# Engineering a nanobody against a cupin domain-containing protein

The target was a cupin domain-containing protein from the Terrabacteria group.

Target sequence: MSTYPSFQRINLKDLYQRITDDYQNFIVNEVDESCMHLAVMTGTYPWHRHPDADELFLVLEGELIIEFKEHEAVTLHPYEIFTIPAGIIHRTRTTQRSVNLCFEHTQATTEFV

Starting nanobody, numbered sequentially along its chain: QVQLVESGGGVVQPGRSLRLSCAASGSVSSIDIMGWYRQAPGKQRELVASIRIRSGRTNYADSVKGRFTISRDNSKNTMYLQMNSLKPEDTAVYYCYALALESIGPYIGAKYRYWGQGTQVTVSS

A model of the two together, with the target as the first chain:
């Protein structure tokens, strides 16, 4: 049975370097009531919101463009972060492969617009 | 997608026990959290207990701590809620839920919450 380990070093590059899909997103680990997703993507992810959870992005490779309905778009480069408050409709877009982390509450859900 | 079927509800006297079961089917490998909500007439649905599948970490509402225990079968996609020392206040429809990270059609890598149909628990003489 898989677990989210404590007292164990996890190399994120080992996890994502083999991924060639246009999109992959999976939970890597948990801290208290929050979890960390690792995502590899190319292209545009649809407009959506997380009604009850903030969402923090951290870019590891490539660029991530975050677009909003009522706010200026934000472009994240490697080692840049941005927190999207709960309920804010957004989409993410890349032109080339992007590797990023996403932190959010374990109970977060996705609501497409 | 995930389908959830509850069982084990019924009518019991105060102080007695019940065990609820929730069987999951479909894309069960994508489930990250399972748990129970309940809803009494005229009240909002409230969390009772949850279990995070990979870490095993559990969470309980204050009103049920020490009386209810959530668990999973090692070899099955079945979750249980052992409800001891039942009180009239525990009377409600109990809903199994699951939170899963799935790709459905063009919507890749999204988190969905699934609900069972509900099972009635009534604590009264």
């Amino acid at each position: 049975m898989s677990t989210y380990p404590s007292f164990q070093r996890i190399n994120l590059k080992d996890l994502y370097q083999r991924i060639t899909d246009d999109y992959q997103n999976f939970i890597v680990n948990e801290v208290d009531e929050s979890c960390m997703h690792l995502a590899v993507m190319t292209g545009t992810y649809p407009w959506h919101r997380h009604p009850d959870a903030d969402e923090l992005f951290l870019v590891l490779e490539g660029e991530l463009i975050i677009e909003f309905k009522e706010h200026e778009a934000v472009t994240l480069h490697p080692y840049e972060i941005f927190t999207i408050p709960a309920g804010i409709i957004h989409r993410t877009r890349t032109t080339q492969r992007s590797v990023n982390l996403c932190f959010e509450h374990t109970q977060a859900t996705t609501e497409f617009v | 997608q995930v389908q959830l079927v509850e069982s084990g509800g019924g009518v019991v006297q105060p102080g007695r026990s019940l065990r609820l079961s929730c069987a999951a089917s479909g894309s069960v490998s994508s489930i990250d959290i399972m748990g129970w909500y309940r809803q009494a007439p005229g009240k909002q649905r409230e969390l009772v207990a949850s279990i995070r599948i990979r870490s095993g970490r559990t969470n309980y509402a204050d009103s049920v701590k020490g009386r209810f225990t959530i668990s999973r079968d090692n070899s099955k996609n079945t979750m249980y809620l052992q409800m001891n020392s039942l009180k009239p206040e525990d009377t409600a429809v109990y809903y199994c839920y699951a939170l899963a990270l799935e790709s459905i059609g063009p919507y890749i890598g999204a988190k969905y919450r699934y609900w069972g149909q509900g099972t009635q628990v009534t604590v009264s003489s």

Every structure and every effect on binding described here came from computational prediction, and none was measured.

## CDR3 and the surface around target His37

The first mutant carried K111L in CDR3. Binder Lys111 had formed a salt bridge with target Glu104, hydrogen-bonded to His37 and Thr110, and rested against Ala108 and Thr109. Predicted affinity decreased sharply, and the starting design remained the running best. No reliable binding arrangement emerged, probably because leucine could supply neither the charge nor the side-chain hydrogen bonding of lysine.

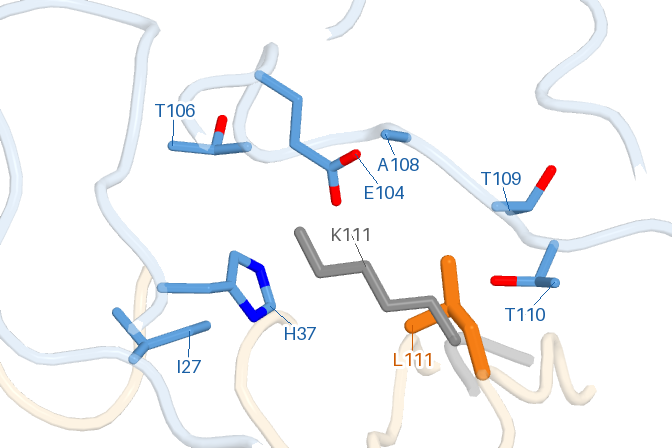
K111L, with the old side chain in gray, the new one in orange, and target residues including His37, Glu104 and Thr110 in blue. Throughout, dashed lines are the polar contacts of just the one model drawn; some don't hold up in repeat predictions, and the text doesn't count them.

Y107F+A110P+K111S altered the same lysine along with binder Tyr107, which lay against target Pro46 and Phe112, and binder Ala110, which touched target Thr110 and Phe112. The combination was predicted to destabilize the complex greatly and was discarded. The nanobody could not be placed with confidence. Losing the lysine may have been enough, although the individual effects were not separated.

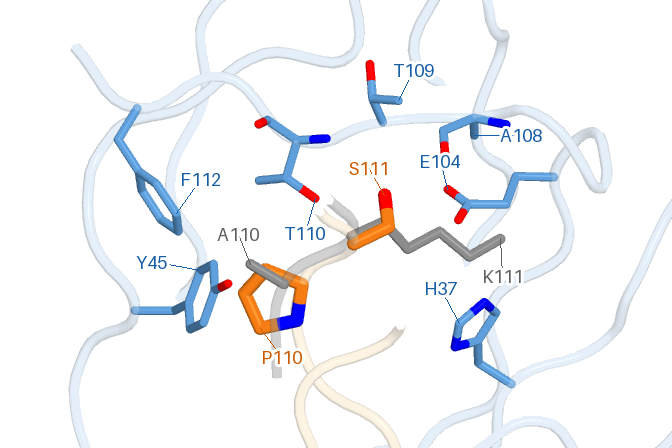
K111S and A110P near target His37, Glu104, Thr110 and Phe112.

L99I+L101F+I108P exchanged nonpolar residues in CDR3. Binder Leu99 had touched target Gln107, and binder Leu101 target His37, while binder Ile108 met target Tyr23 and hydrogen-bonded through its backbone to Tyr45. Predicted affinity increased, making this mutant the running best.

The new residues kept those contacts, and Phe101 also reached target Ile27. Elsewhere, binder Ser103 gained hydrogen bonds to the backbone of target Asn25 and binder Ile104 met target Gln24, while binder Asp32 lost its bond to target Tyr4. A broader aromatic surface and a loop stiffened by proline may have improved the fit, but no single change could be credited.

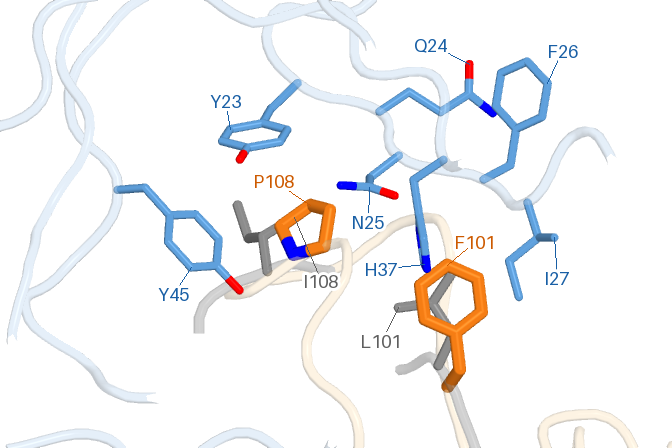
I108P and L101F among target Tyr23, Ile27, His37 and Tyr45.

On this new background, I33S+P108W+R113T spanned CDR1 and CDR3. Binder Ile33 had contacted target Thr106, binder Pro108 target Tyr23 and Tyr45, and binder Arg113 target Thr109 and the backbone of Gln107. A large decrease in predicted affinity ruled the mutant out. Its position on the target was uncertain, so crowding by tryptophan and loss of contact by the shorter side chains were both possible causes.

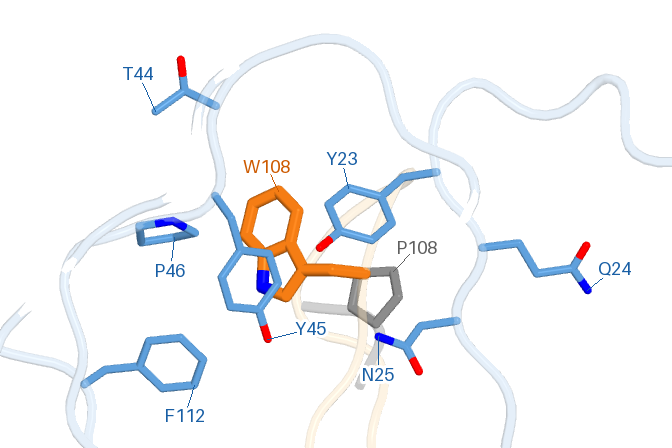
P108W beside target Tyr23, Tyr45, Pro46 and Phe112.

R52W+Y107N+K111L included binder Arg52 in CDR2, which formed salt bridges with target Glu30 and Glu33. Binder Tyr107 lay against target Tyr45, Pro46 and Phe112, and binder Lys111 still paired with target Glu104. These changes were predicted to destabilize the complex severely and were dropped. No dependable model resulted, plausibly because separate acidic sites on the target lost their partners at once.

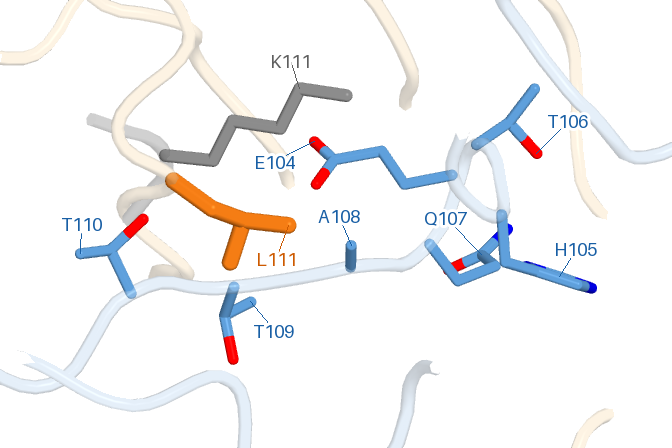
K111L beside the target stretch from Glu104 to Thr110.

## Around target Gln107, Phe112 and the amino terminus

Y97R replaced a tyrosine at the base of CDR3 that both leaned on target Gln107 and hydrogen-bonded to it. Predicted affinity decreased, so the tyrosine stayed. Arginine kept a hydrogen bond but lost the packing, and binder Arg113 lost its bond to the Gln107 backbone. The flat ring apparently offered support that a flexible hydrogen-bond donor did not.

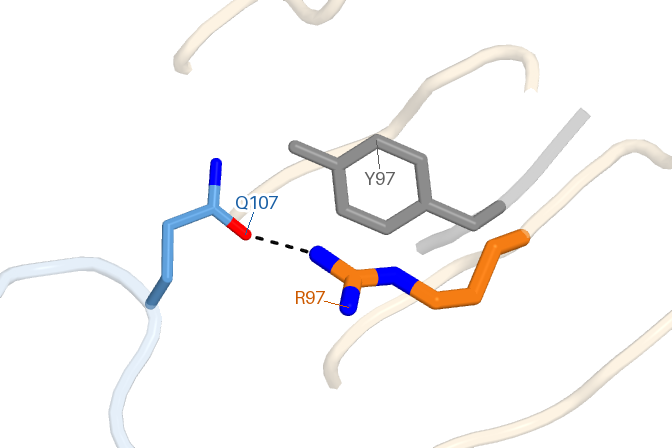
Y97R next to target Gln107.

In CDR2, R54L changed an arginine that touched target Ser2 and Tyr4 and hydrogen-bonded to the latter. The change was predicted to destabilize the complex and was not kept. Leu54 retained only the Ser2 contact. Binder Arg57 gained a salt bridge with target Glu33, but this seemingly did not make up for losing a long, polar side chain near the target's amino terminus.

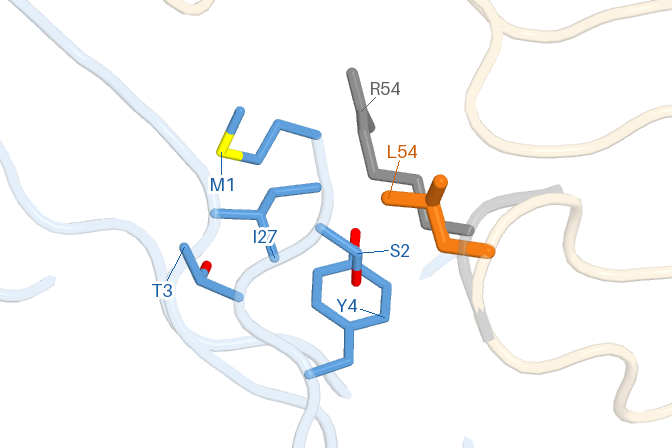
R54L near target Met1, Ser2, Thr3 and Tyr4.

A110P was then made alone. Binder Ala110 had sat against target Thr110 and Phe112, with a backbone hydrogen bond to Tyr45. Predicted affinity decreased steeply, and alanine was retained. The prediction did not settle on a trustworthy complex. Proline restricts the backbone and lacks an amide hydrogen, either of which could have disturbed this closely fitted stretch of CDR3.

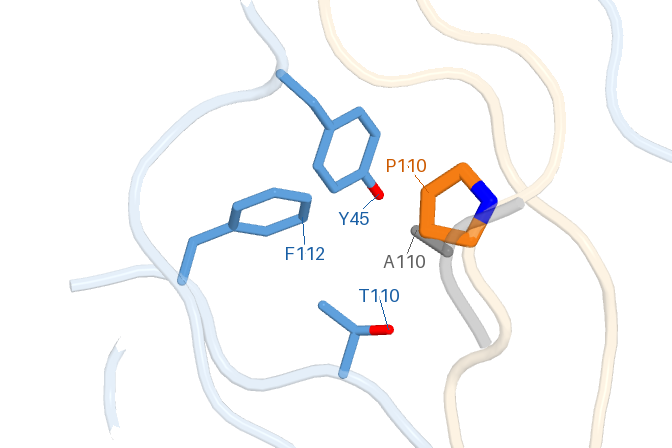
A110P with target Tyr45, Thr110 and Phe112.

S50T added a methyl group to a CDR2 serine that only grazed target Gln107. This was predicted to destabilize the complex strongly, and the running best stood. The mutant had no well-defined placement on the target, a result that the serine's marginal contact did not explain.

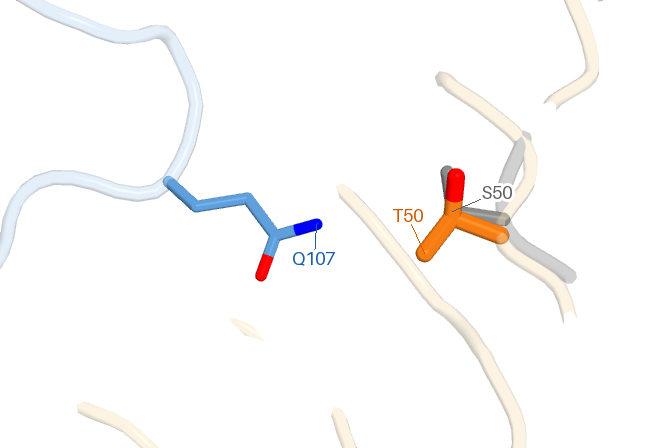
S50T near target Gln107.

I33L+I99L+A110P combined the proline at position 110 with changes to binder Ile33, which touched target Thr106, and binder Ile99, which touched target Gln107. Predicted affinity decreased greatly, and none of the changes was kept. New contacts could not be assigned reliably. Because A110P alone had a similar effect, the mutant revealed little about either leucine.

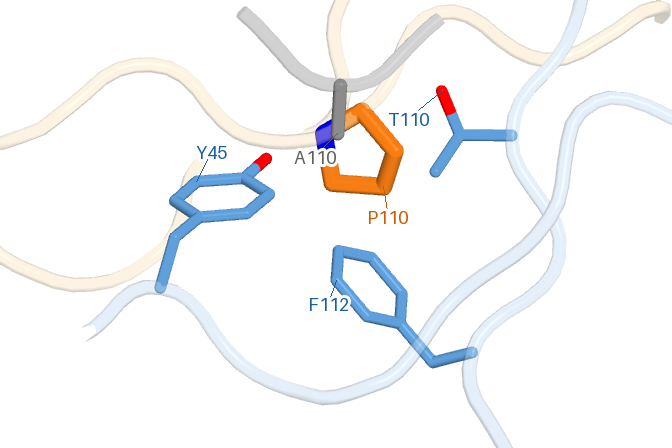
A110P from the combined mutant, beside target Tyr45, Thr110 and Phe112.

A110W put a large aromatic group in place of the alanine methyl that faced target Thr110 and Phe112. The mutant was set aside after a large decrease in predicted affinity. It yielded no convincing bound structure. Taken with the proline result, this suggested that the site had little tolerance for either bulk or backbone restriction.

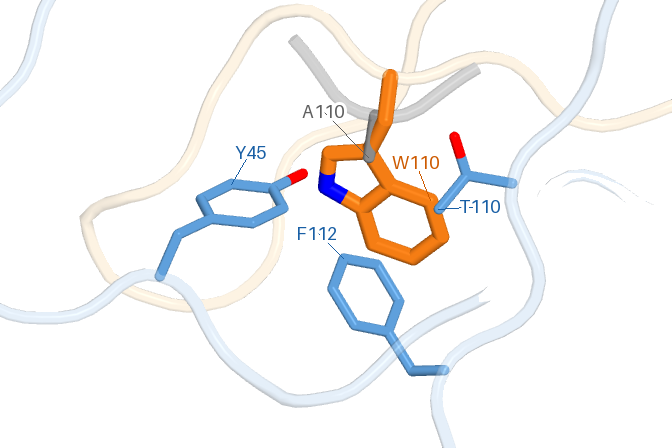
A110W with target Tyr45, Thr110 and Phe112.

## The acidic patch around target Glu30

R52Y+P108M+G109T altered both CDR2 and CDR3. Binder Arg52 had paired with target Glu30 and Glu33, binder Pro108 had met target Tyr23 and Tyr45, and binder Gly109 had lightly brushed target Asn25, Tyr45 and Thr110. The set was predicted to destabilize the complex greatly and was rejected. Its binding geometry was unresolved, and lost charge, altered loop shape or both could have been responsible.

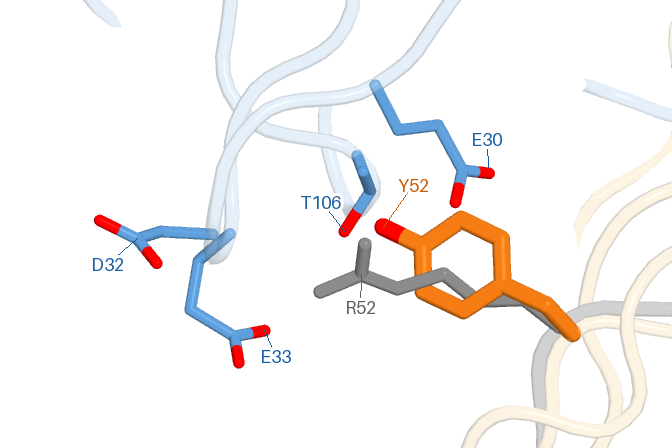
R52Y facing target Glu30, Asp32, Glu33 and Thr106.

R52N changed only that arginine, which besides its salt bridges had hydrogen-bonded to the backbone of target Asp32 and touched Thr106. Predicted affinity decreased sharply, leaving the running best in place. No bound arrangement could be trusted. Asparagine is polar but short and neutral, so the acidic patch probably required reach, positive charge or both.

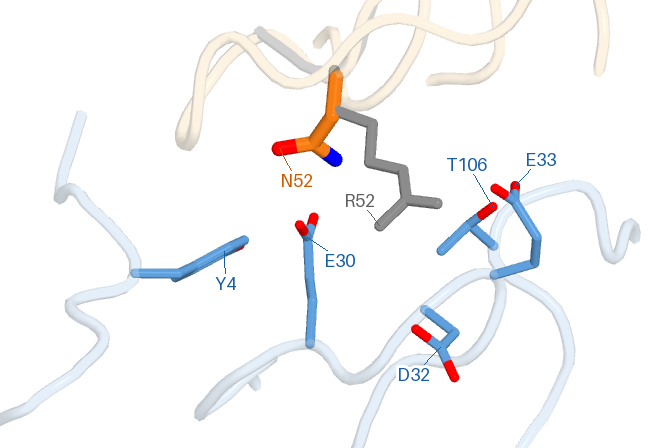
R52N near target Glu30, Asp32 and Glu33.

D32I replaced the binder's own Asp32, a CDR1 residue whose negative charge lay close to that of target Glu30. The change was predicted to stabilize the complex, and the mutant became the running best. Ile32 settled against target Ile27, while binder Arg54 traded its hydrogen bond to target Tyr4 for one to the Ser2 backbone. Relief of charge repulsion was a likely reason, perhaps helped by the nonpolar contact.

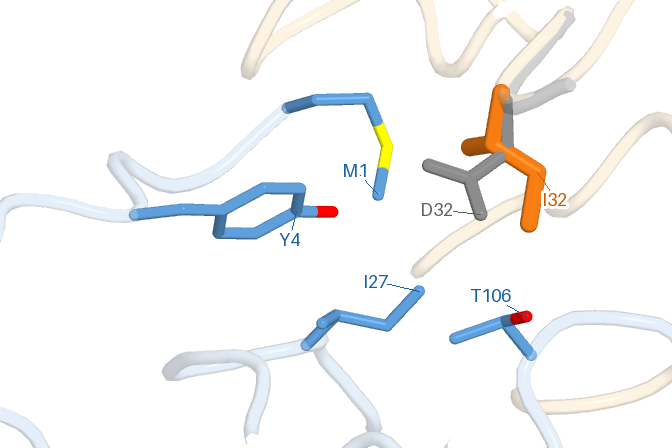
D32I among target Met1, Tyr4, Ile27 and Thr106.

With Ile32 in place, R52Y was made alone, replacing the arginine that still bridged target Glu30 and Glu33. A steep decrease in predicted affinity followed, and arginine was kept. The nanobody again lacked a credible placement. Since neither a small nor a large neutral polar residue could stand in, positive charge appeared to matter here.

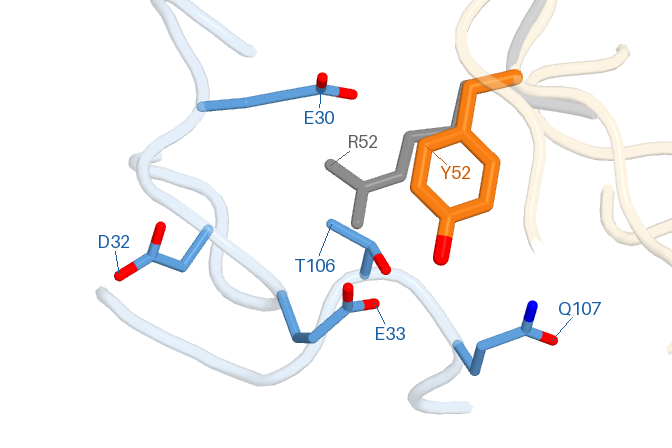
R52Y beside target Glu30, Asp32, Glu33 and Thr106.

## CDR3 between target Tyr23 and the carboxyl terminus

I104L rearranged the branching of a CDR3 side chain that touched target Gln24. Predicted affinity was essentially unchanged, and the running best kept isoleucine. Leu104 preserved the contact and also reached target Asp21. The two isomers seemed interchangeable, and an added contact did not by itself bring a predicted gain.

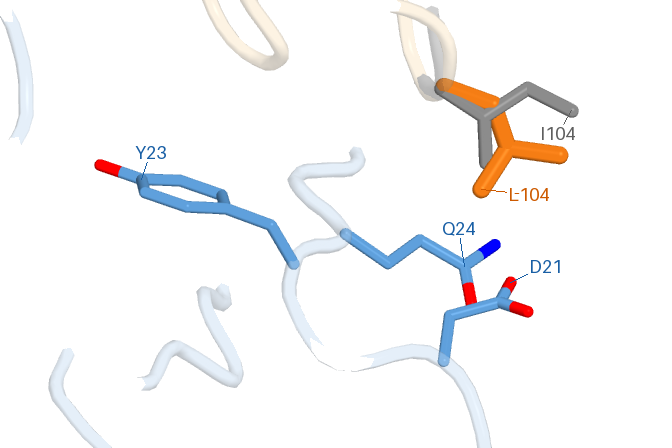
I104L near target Asp21, Tyr23 and Gln24.

R54S+F101L+A110N came next. Binder Arg54 had contacted target Met1, Ser2 and Tyr4; binder Phe101 had covered target Asn25, Phe26, Ile27 and His37; and binder Ala110 had met target Thr110 and Phe112. Together the changes were predicted to destabilize the complex, so they were not carried forward.

Ser54 scarcely reached the target, Leu101 retained only Ile27, and Asn110 touched Phe112 and hydrogen-bonded to Tyr45. Binder Ile104 and Tyr107 gained contacts, whereas Arg52, Arg57 and Ser103 lost some. Reduced packing at positions 54 and 101 was a plausible cause, though the effect of each change remained unknown.

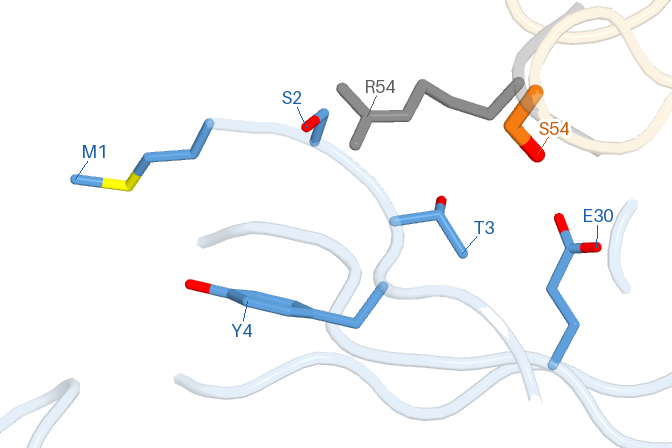
R54S near target Met1, Ser2, Thr3, Tyr4 and Glu30.

R113K preserved the charge of a CDR3 residue that touched target Thr109 and hydrogen-bonded to the Gln107 backbone. Predicted affinity held about steady, and arginine stayed. Lys113 kept the Thr109 contact without the hydrogen bond, suggesting that this bond contributed little. Binder Arg54 also shifted its bond from the backbone of target Ser2 to the side chain.

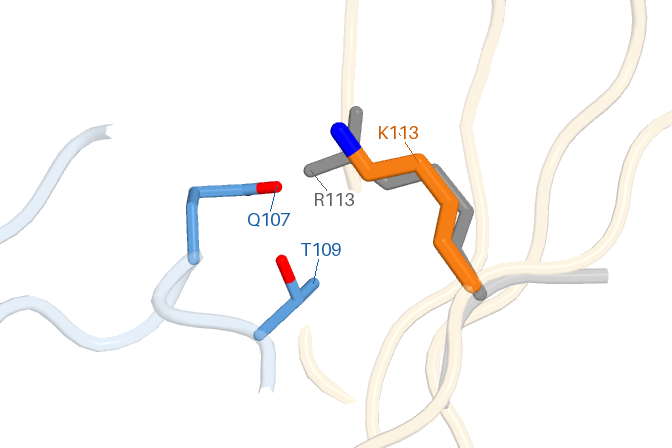
R113K beside target Gln107 and Thr109.

G109I added a branched side chain where the CDR3 glycine had only skimmed target Asn25, His37, Tyr45 and Thr110. Predicted affinity increased, and this mutant became the running best. Ile109 lay against target Tyr23 and hydrogen-bonded through its backbone to Tyr45. Binder Pro108 gained packing against target Tyr45 and Pro46, and binder Ile99 against target Thr109. These gains apparently outweighed the lost contacts of binder Phe101 with target Ile27 and binder Ser103 with target Asn25.

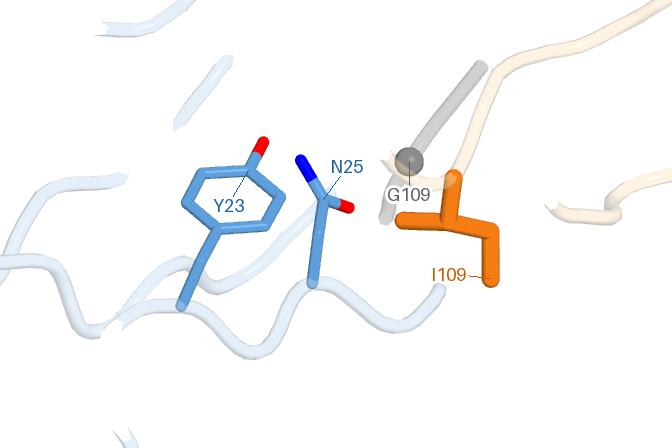
G109I beside target Tyr23 and Asn25.

## The interface as a whole

The best design overall carried D32I+L99I+L101F+I108P+G109I, and its predicted affinity had increased greatly over that of the starting nanobody.

Final sequence: QVQLVESGGGVVQPGRSLRLSCAASGSVSSIIIMGWYRQAPGKQRELVASIRIRSGRTNYADSVKGRFTISRDNSKNTMYLQMNSLKPEDTAVYYCYAIAFESIGPYPIAKYRYWGQGTQVTVSS

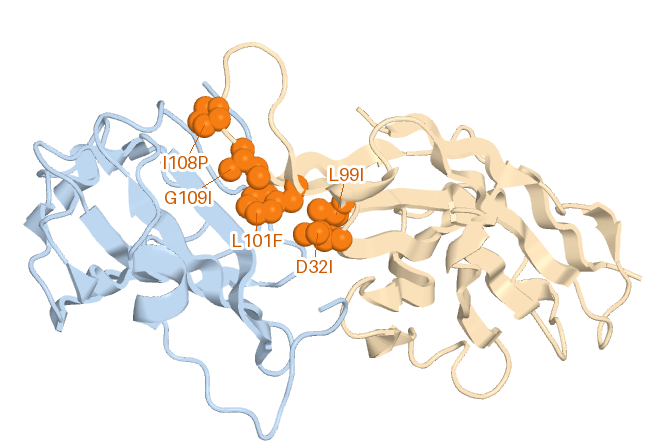
The whole final complex, with the target in pale blue, the binder in pale orange and the side chains that differ from the start as orange spheres.

The predictions favored a binder with long, positively charged side chains opposite the target's acidic sites: Arg52 for target Glu30 and Glu33, and Lys111 for target Glu104 and nearby His37. They also preferred binder Arg54 at the target's amino terminus and the aromatic binder Tyr97 against target Gln107. At binder position 32 they favored isoleucine over aspartate, probably for its lack of charge, since its contact with target Ile27 did not persist in the final model.

In CDR3, the predictions favored nonpolar side chains against target Tyr23, Tyr45, Pro46 and Phe112, including binder Ile109 and a small Ala110. Binder Ile99, Phe101 and Pro108 were supported as a group, while positions 104 and 113 tolerated conservative changes. The changes to avoid, by these predictions, were neutral replacements at binder positions 52 and 111, negative charge near target Glu30, proline or tryptophan at binder position 110, and threonine in place of binder Ser50.